Engineer: The target is molybdopterin-guanine dinucleotide biosynthesis protein B (MobB) domain-containing protein.

Target sequence: MKIVVISGAHKGVGKTALARKILKNLKGFGAIKTTISKENISITSKDEAIEVPGKDTALLKEAGAEKVALITSPRKDLGWALKVALGMVSGCKGVIIEGTSVLNHVKSDVAILIKAEGKKTKESAKKALKKVDLVISSNEFDKAVRFVKEKIK

Starting minibinder: MKKLTYKERLKKMEKELNGTSEERKKFLREQAKEAGVDDSILDDEVLEKLQAYLQLVLNSEDGKVPDNFFELFDVTQEEYEKFEKILKNFLKKN

Here is the predicted structure of the unmutated complex.
Amino acid sequence: MKIVVISGAHKGVGKTALARKILKNLKGFGAIKTTISKENISITSKDEAIEVPGKDTALLKEAGAEKVALITSPRKDLGWALKVALGMVSGCKGVIIEGTSVLNHVKSDVAILIKAEGKKTKESAKKALKKVDLVISSNEFDKAVRFVKEKIK
Amino acid sequence: MKKLTYKERLKKMEKELNGTSEERKKFLREQAKEAGVDDSILDDEVLEKLQAYLQLVLNSEDGKVPDNFFELFDVTQEEYEKFEKILKNFLKKN
Repeated sequence: MKIVVISGAHKGVGKTALARKILKNLKGFGAIKTTISKENISITSKDEAIEVPGKDTALLKEAGAEKVALITSPRKDLGWALKVALGMVSGCKGVIIEGTSVLNHVKSDVAILIKAEGKKTKESAKKALKKVDLVISSNEFDKAVRFVKEKIK
Repeated sequence: MKKLTYKERLKKMEKELNGTSEERKKFLREQAKEAGVDDSILDDEVLEKLQAYLQLVLNSEDGKVPDNFFELFDVTQEEYEKFEKILKNFLKKN
């Protein structure tokens, strides 16, 4: 199973939009969306949670993800939560995982960082820079799609 | 007076698993005790494996874990049999 990580320097940099664009260009891929919480862990792939209109998970499914899992987790539990979510999307040819902290917990075949325009990189994103294969801005999504297709061939 | 259906019991399990870490550990230990599983094996690592088992079963269409479950979580056959016993006991309770 191929693993593509999409990481972002800040909230709202377009991680889901890039993931959707990649999914529309790949067959047989699942998706995992991560959200950091203070205390609660929730890991689900159930349609009633994933296919809520307007949610990022529903947009990932619409874009062609065969299976979608959603993680809500504290940072300390993210590695374990990712293992569970990988089990939920097993059988797919690959998976797109979106989240900044994900790079510390999974070995990826491709890792992409979307940097925010005009503002400085936070400390967590500096560590991610050492682990990514490609850094793009939000207007370079076509470059990222080509890069992923070439690498996971 | 109420009897929970299989589906309602699954929803109850999901709600309990989505609590705080302490609420979840307490719930899991109680279910193991009610199923007759020896408390001495339920360290934090085994509880995490049990939680993973339950999360995967609850989110499957066929009630089965994925083929790579044993490898992914380093689960022994003995641990797996105890996890099945705990789930089975929970699902048949009224």

Analyst: All structures and binding effects here are computed, not measured.

Engineer: What do the binder mutations p.Asp44Glu and p.Tyr80Phe do? Neither original residue has a lasting target contact.

Analyst: Predicted binding is essentially unchanged. The replacements also stay clear of the target, and the starting design stands.

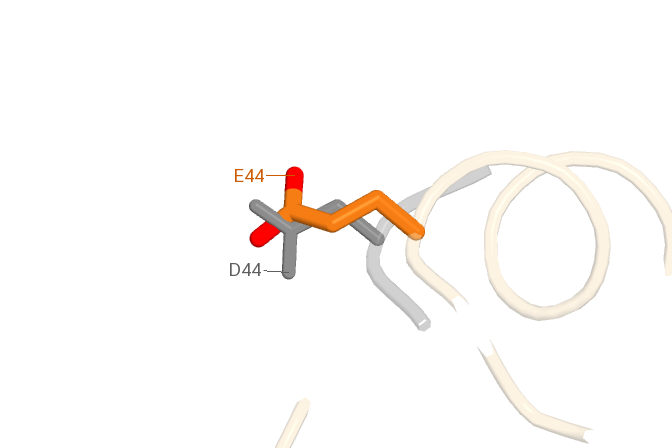
The p.Asp44Glu site has no target residue close enough to draw; close-ups show old side chains gray, new ones orange and target residues blue. Throughout, dashed lines are the polar contacts of just the one model drawn; some don't hold up in repeat predictions, and the text doesn't count them.

Engineer: And p.Glu14Gln with p.Gln55Leu? Binder Glu14 forms a salt bridge with target Lys46 but lies near target Glu48. Binder Gln55 grazes target Ile43, Val84 and Met88.

Analyst: The modelled interaction gets stronger, so both carry forward. Gln14 hydrogen-bonds to the target's Ile43 backbone, and Leu55 packs against its Val84. Relieving charge repulsion and adding hydrophobic contact could each help.

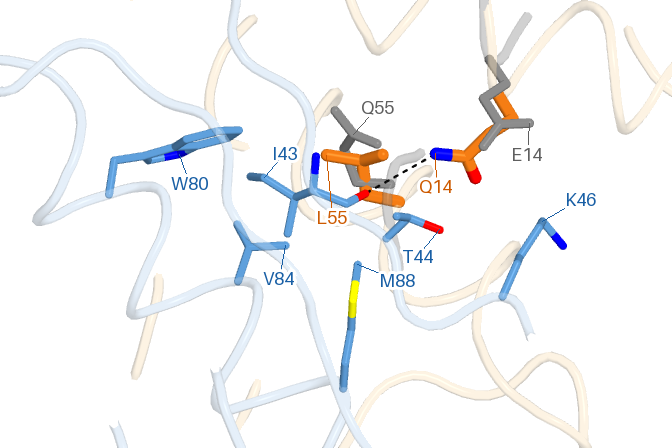
Mutations p.Gln55Leu and p.Glu14Gln with target Ile43, Thr44, Lys46, Trp80, Val84 and Met88.

Engineer: What about p.Ala52Pro and p.Pro66Ala? Binder Ala52 brushes target Trp80 and Val84, while loop residue Pro66 skims target Gly87 and Ser90.

Analyst: This variant falls far behind in the prediction, with no reliable placement on the target. Proline may distort the binder's third helix, and alanine may loosen the loop.

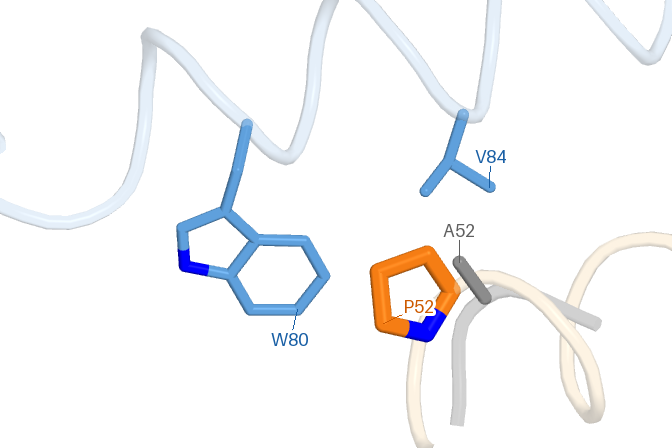
Mutation p.Ala52Pro with target Trp80 and Val84.

Engineer: Take p.Gly19Ala and p.Phe73Tyr. Binder Gly19 lightly touches target Asn40 and Ile41, and Phe73 rests on target Lys83 and Val84.

Analyst: Predicted binding is reduced. Ala19 only grazes target Ile41. Tyr73 hydrogen-bonds to the backbone of target Lys83 and Val84 but loses the Val84 packing, perhaps a poor trade.

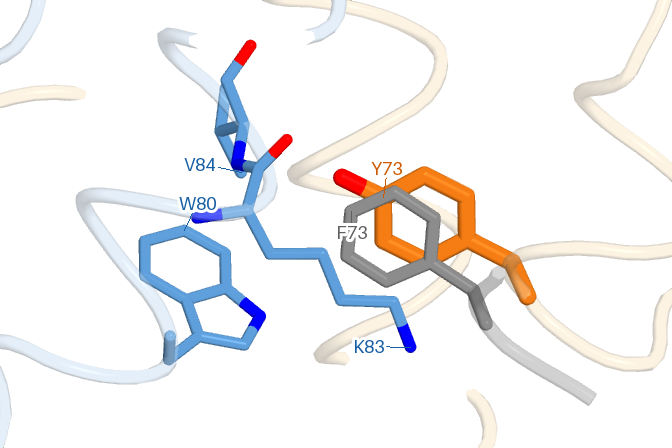
Mutation p.Phe73Tyr with target Trp80, Lys83 and Val84.

Engineer: How do p.Glu48Thr and p.Ala52Asn fare? Both original binder residues brush target Trp80, and Ala52 also reaches target Val84.

Analyst: The variant is much less likely to bind, by the model. Thr48 makes no lasting contact, while Asn52 presses against target Trp80 and Val84. Burying a polar amide on that hydrophobic patch may be costly.

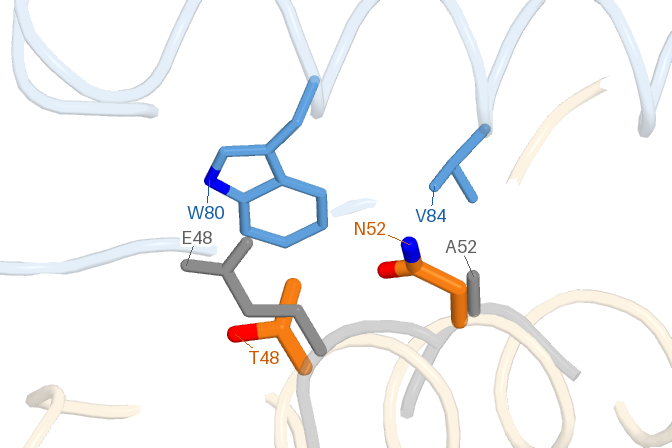
Mutations p.Ala52Asn and p.Glu48Thr with target Trp80 and Val84.

Engineer: Consider p.Leu56Glu and p.Pro66Phe. Binder Leu56 sits against target Val84, Gly87 and Met88; Pro66 skims target Gly87 and Ser90.

Analyst: The modelled interaction gets far weaker, and no dependable arrangement emerges. A charge probably suits that nonpolar surface poorly, though the bulky ring in the loop could also be responsible.

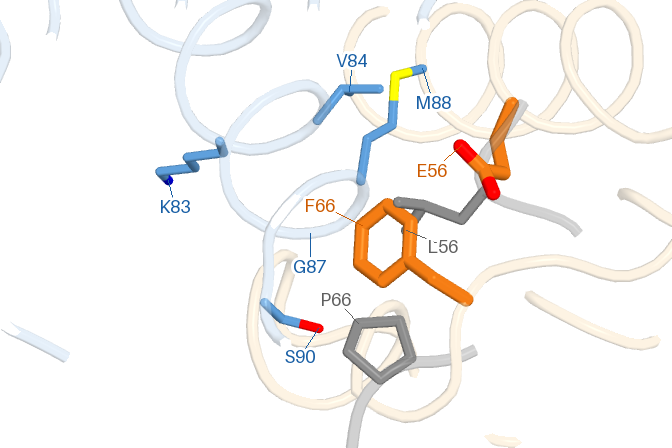
Mutations p.Leu56Glu and p.Pro66Phe with target Lys83, Val84, Gly87, Met88 and Ser90.

Engineer: And p.Pro66Thr with p.Phe73Leu? These replace the same binder proline and the ring lying on target Lys83 and Val84.

Analyst: Predicted binding is sharply reduced. Thr66 packs against target Ser90, and Leu73 keeps target Lys83 but loses Val84. Binder Glu48 and Leu72 gain packing on target Trp80 and Leu86, respectively. Those gains apparently cannot offset a looser loop or the missing ring.

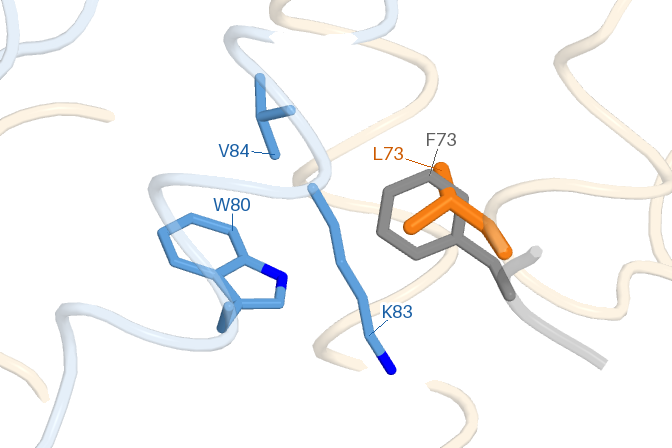
Mutation p.Phe73Leu with target Trp80, Lys83 and Val84.

Engineer: What does p.Asn18Ser do alone? Binder Asn18 packs against target Ser42 and hydrogen-bonds to it and to the target's Ile43 backbone.

Analyst: It comes out ahead in the prediction and is kept. Ser18 retains only the packing, but the binder's Thr20 backbone gains a hydrogen bond to target Asn40. The shorter side chain may let this loop settle better beside the target's strand.

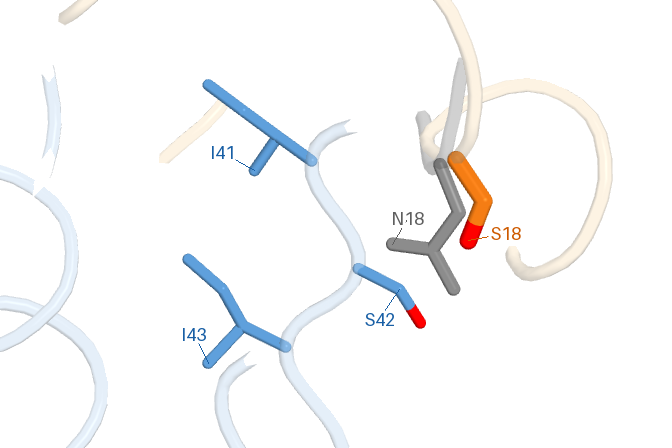
Mutation p.Asn18Ser with target Ile41, Ser42 and Ile43.

Engineer: What about p.Ala52Val and p.Leu58Met? Binder Ala52 now packs against target Trp80, and the Leu58 backbone hydrogen-bonds to target Lys46.

Analyst: By the model, binding becomes far less likely, and the binder's placement is uncertain. Branched valine may crowd target Trp80, and it favors helices less than alanine does. Met58 could contribute too.

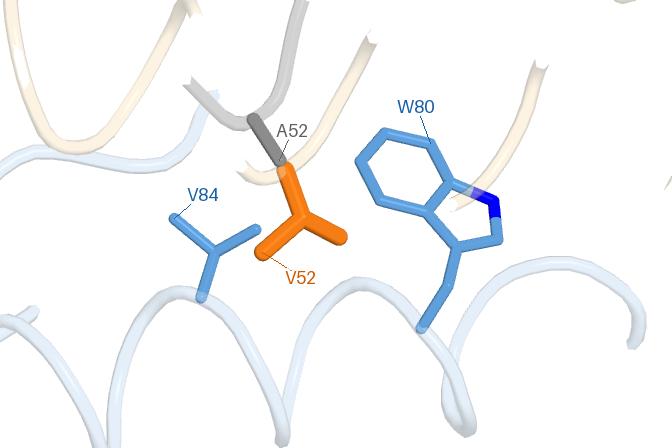
Mutation p.Ala52Val with target Trp80 and Val84.

Engineer: Take p.Leu55Met and p.Asn59Leu. Binder Leu55 contacts target Ile43 and Val84. Binder Asn59 hydrogen-bonds with target Thr44 and Ser45 and packs against target Lys46 and Met88.

Analyst: Predicted binding drops steeply, with no trustworthy pose. Leucine cannot make asparagine's side-chain hydrogen bonds, a plausible cause, although the effect of Met55 is not separated.

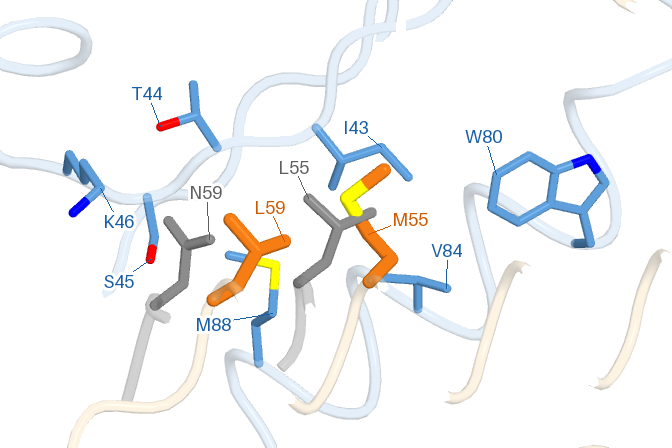
Mutations p.Asn59Leu and p.Leu55Met with target Ile43, Thr44, Ser45, Lys46, Trp80, Val84 and Met88.

Engineer: Suppose p.Gln14Leu accompanies p.Ala52Val. Binder Gln14 hydrogen-bonds to the target's Ile43 backbone, and Ala52 meets its Trp80.

Analyst: This pair lands far behind in the prediction, without a convincing complex. Leucine lacks the hydrogen-bonding amide. Valine at binder position 52 has now fared badly with different partners, suggesting limited room there.

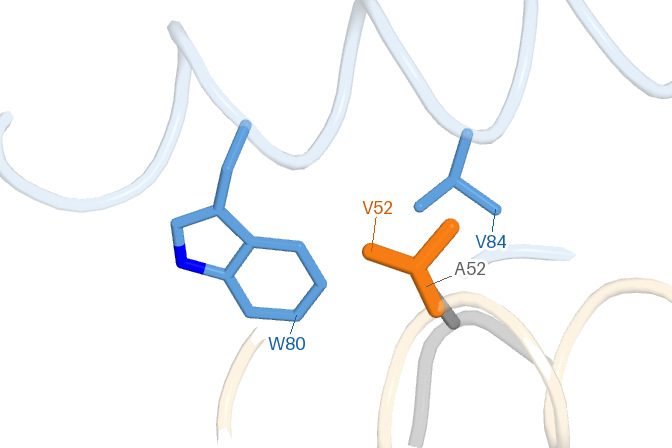
Mutation p.Ala52Val with target Trp80 and Val84.

Engineer: And p.Arg24Met with p.Leu55Trp? Binder Arg24 leans on target Ile41, and Leu55 on target Ile43 and Val84.

Analyst: The modelled interaction gets weaker. Met24 has no lasting contact, and Trp55 reaches target Ser42, Ile43 and Trp80 but leaves Val84. The hydrogen bonds from binder Gln14 and Thr20 disappear, so the large ring may be displacing its neighbors.

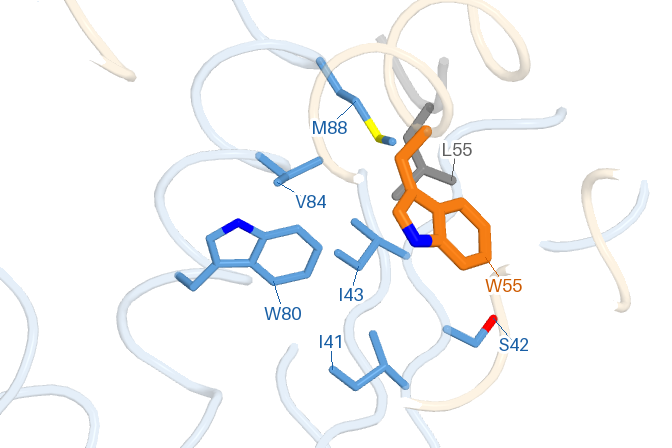
Mutation p.Leu55Trp with target Ile41, Ser42, Ile43, Trp80, Val84 and Met88.

Engineer: How about p.Arg9Ala and p.Leu58Ala? Binder Arg9 has no persistent target contact, and Leu58 bonds to target Lys46 through its backbone.

Analyst: Predicted binding is improved, and both join the best design so far. Ala9 stays off the target, and Ala58 just brushes target Lys46. The binder's Glu48 backbone gains a hydrogen bond to target Trp80, while Leu55 loses target Ile43. The helix may seat slightly differently.

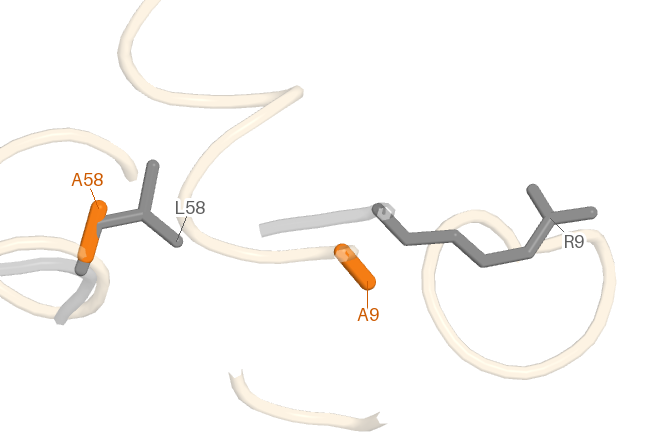
Mutations p.Leu58Ala and p.Arg9Ala, with no target residue close enough to draw.

Engineer: What happens with p.Leu28Ala and p.Tyr53His? Neither original binder residue steadily touches the target.

Analyst: The variant is more likely to bind, by the model, and both are kept. Neither replacement makes steady contact. Binder Pro66 gains packing on target Ser90, Leu72 shifts from target Lys83 to Leu86, and Thr20 loses its bond to target Asn40. These contacts do not clearly explain the gain.

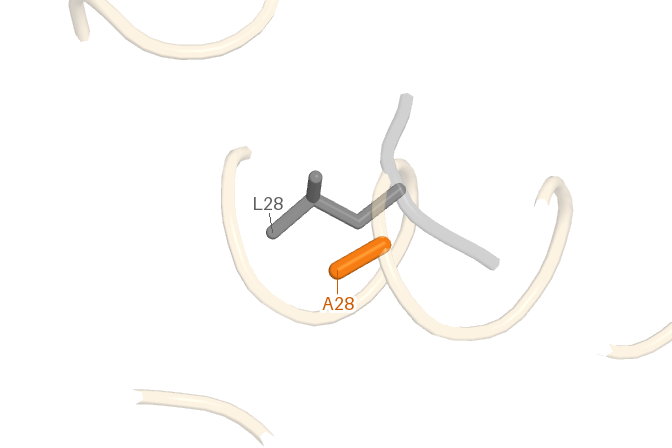
Mutation p.Leu28Ala, with no target residue close enough to draw.

Engineer: And p.Leu55Gln alone? Binder Leu55 now packs against target Trp80 and Val84.

Analyst: The modelled interaction gets much weaker, with no reliable pose. Restoring the original glutamine isolates this position: in this background, the patch appears to need leucine's hydrophobic side chain.

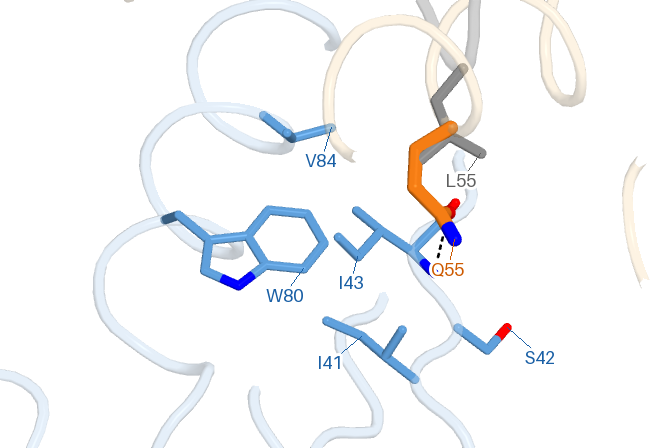
Mutation p.Leu55Gln with target Ile41, Ser42, Ile43, Trp80 and Val84.

Engineer: Which design is best overall?

Analyst: The one carrying p.Arg9Ala, p.Glu14Gln, p.Asn18Ser, p.Leu28Ala, p.Tyr53His, p.Gln55Leu and p.Leu58Ala. It comes out far ahead of the start in the prediction, with a confidently modelled interface.

Final sequence: MKKLTYKEALKKMQKELSGTSEERKKFAREQAKEAGVDDSILDDEVLEKLQAHLLLVANSEDGKVPDNFFELFDVTQEEYEKFEKILKNFLKKN

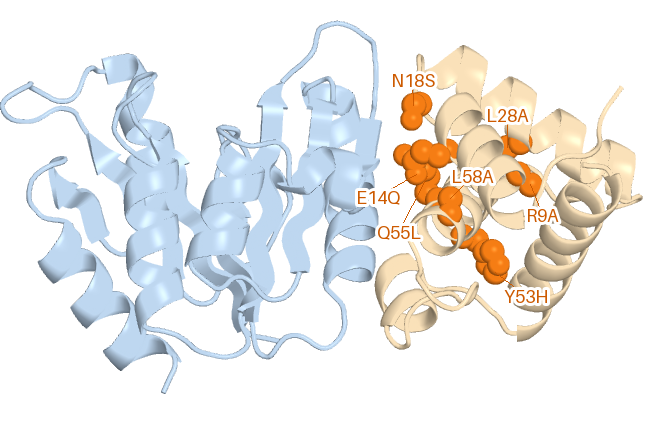
The final complex, with the target pale blue, the binder pale orange and side chains differing from the start as orange spheres.

Engineer: What does this target want from a binder?

Analyst: The predictions favor hydrophobic cover for the target's helical face from Trp80 to Met88. Binder Leu55, Leu56 and Phe73 surround target Val84, while Glu48 and Gln51 meet target Trp80. Small Ala52 fits beside them, and Pro66 covers target Gly87 and Ser90.

Along the target's Ile41 to Lys46 stretch, they favor hydrogen bonding: neutral amides at binder positions 14 and 59, and the Gly19 backbone, with a compact serine at 18.

They disfavor glutamine or tryptophan at binder position 55, enlarging Ala52, charging position 56, and replacing Asn59, Pro66 or Phe73. Only the preferences for Ser18 and for Leu55 over glutamine come from single mutations; the rest are inferred from pairs and modelled contacts.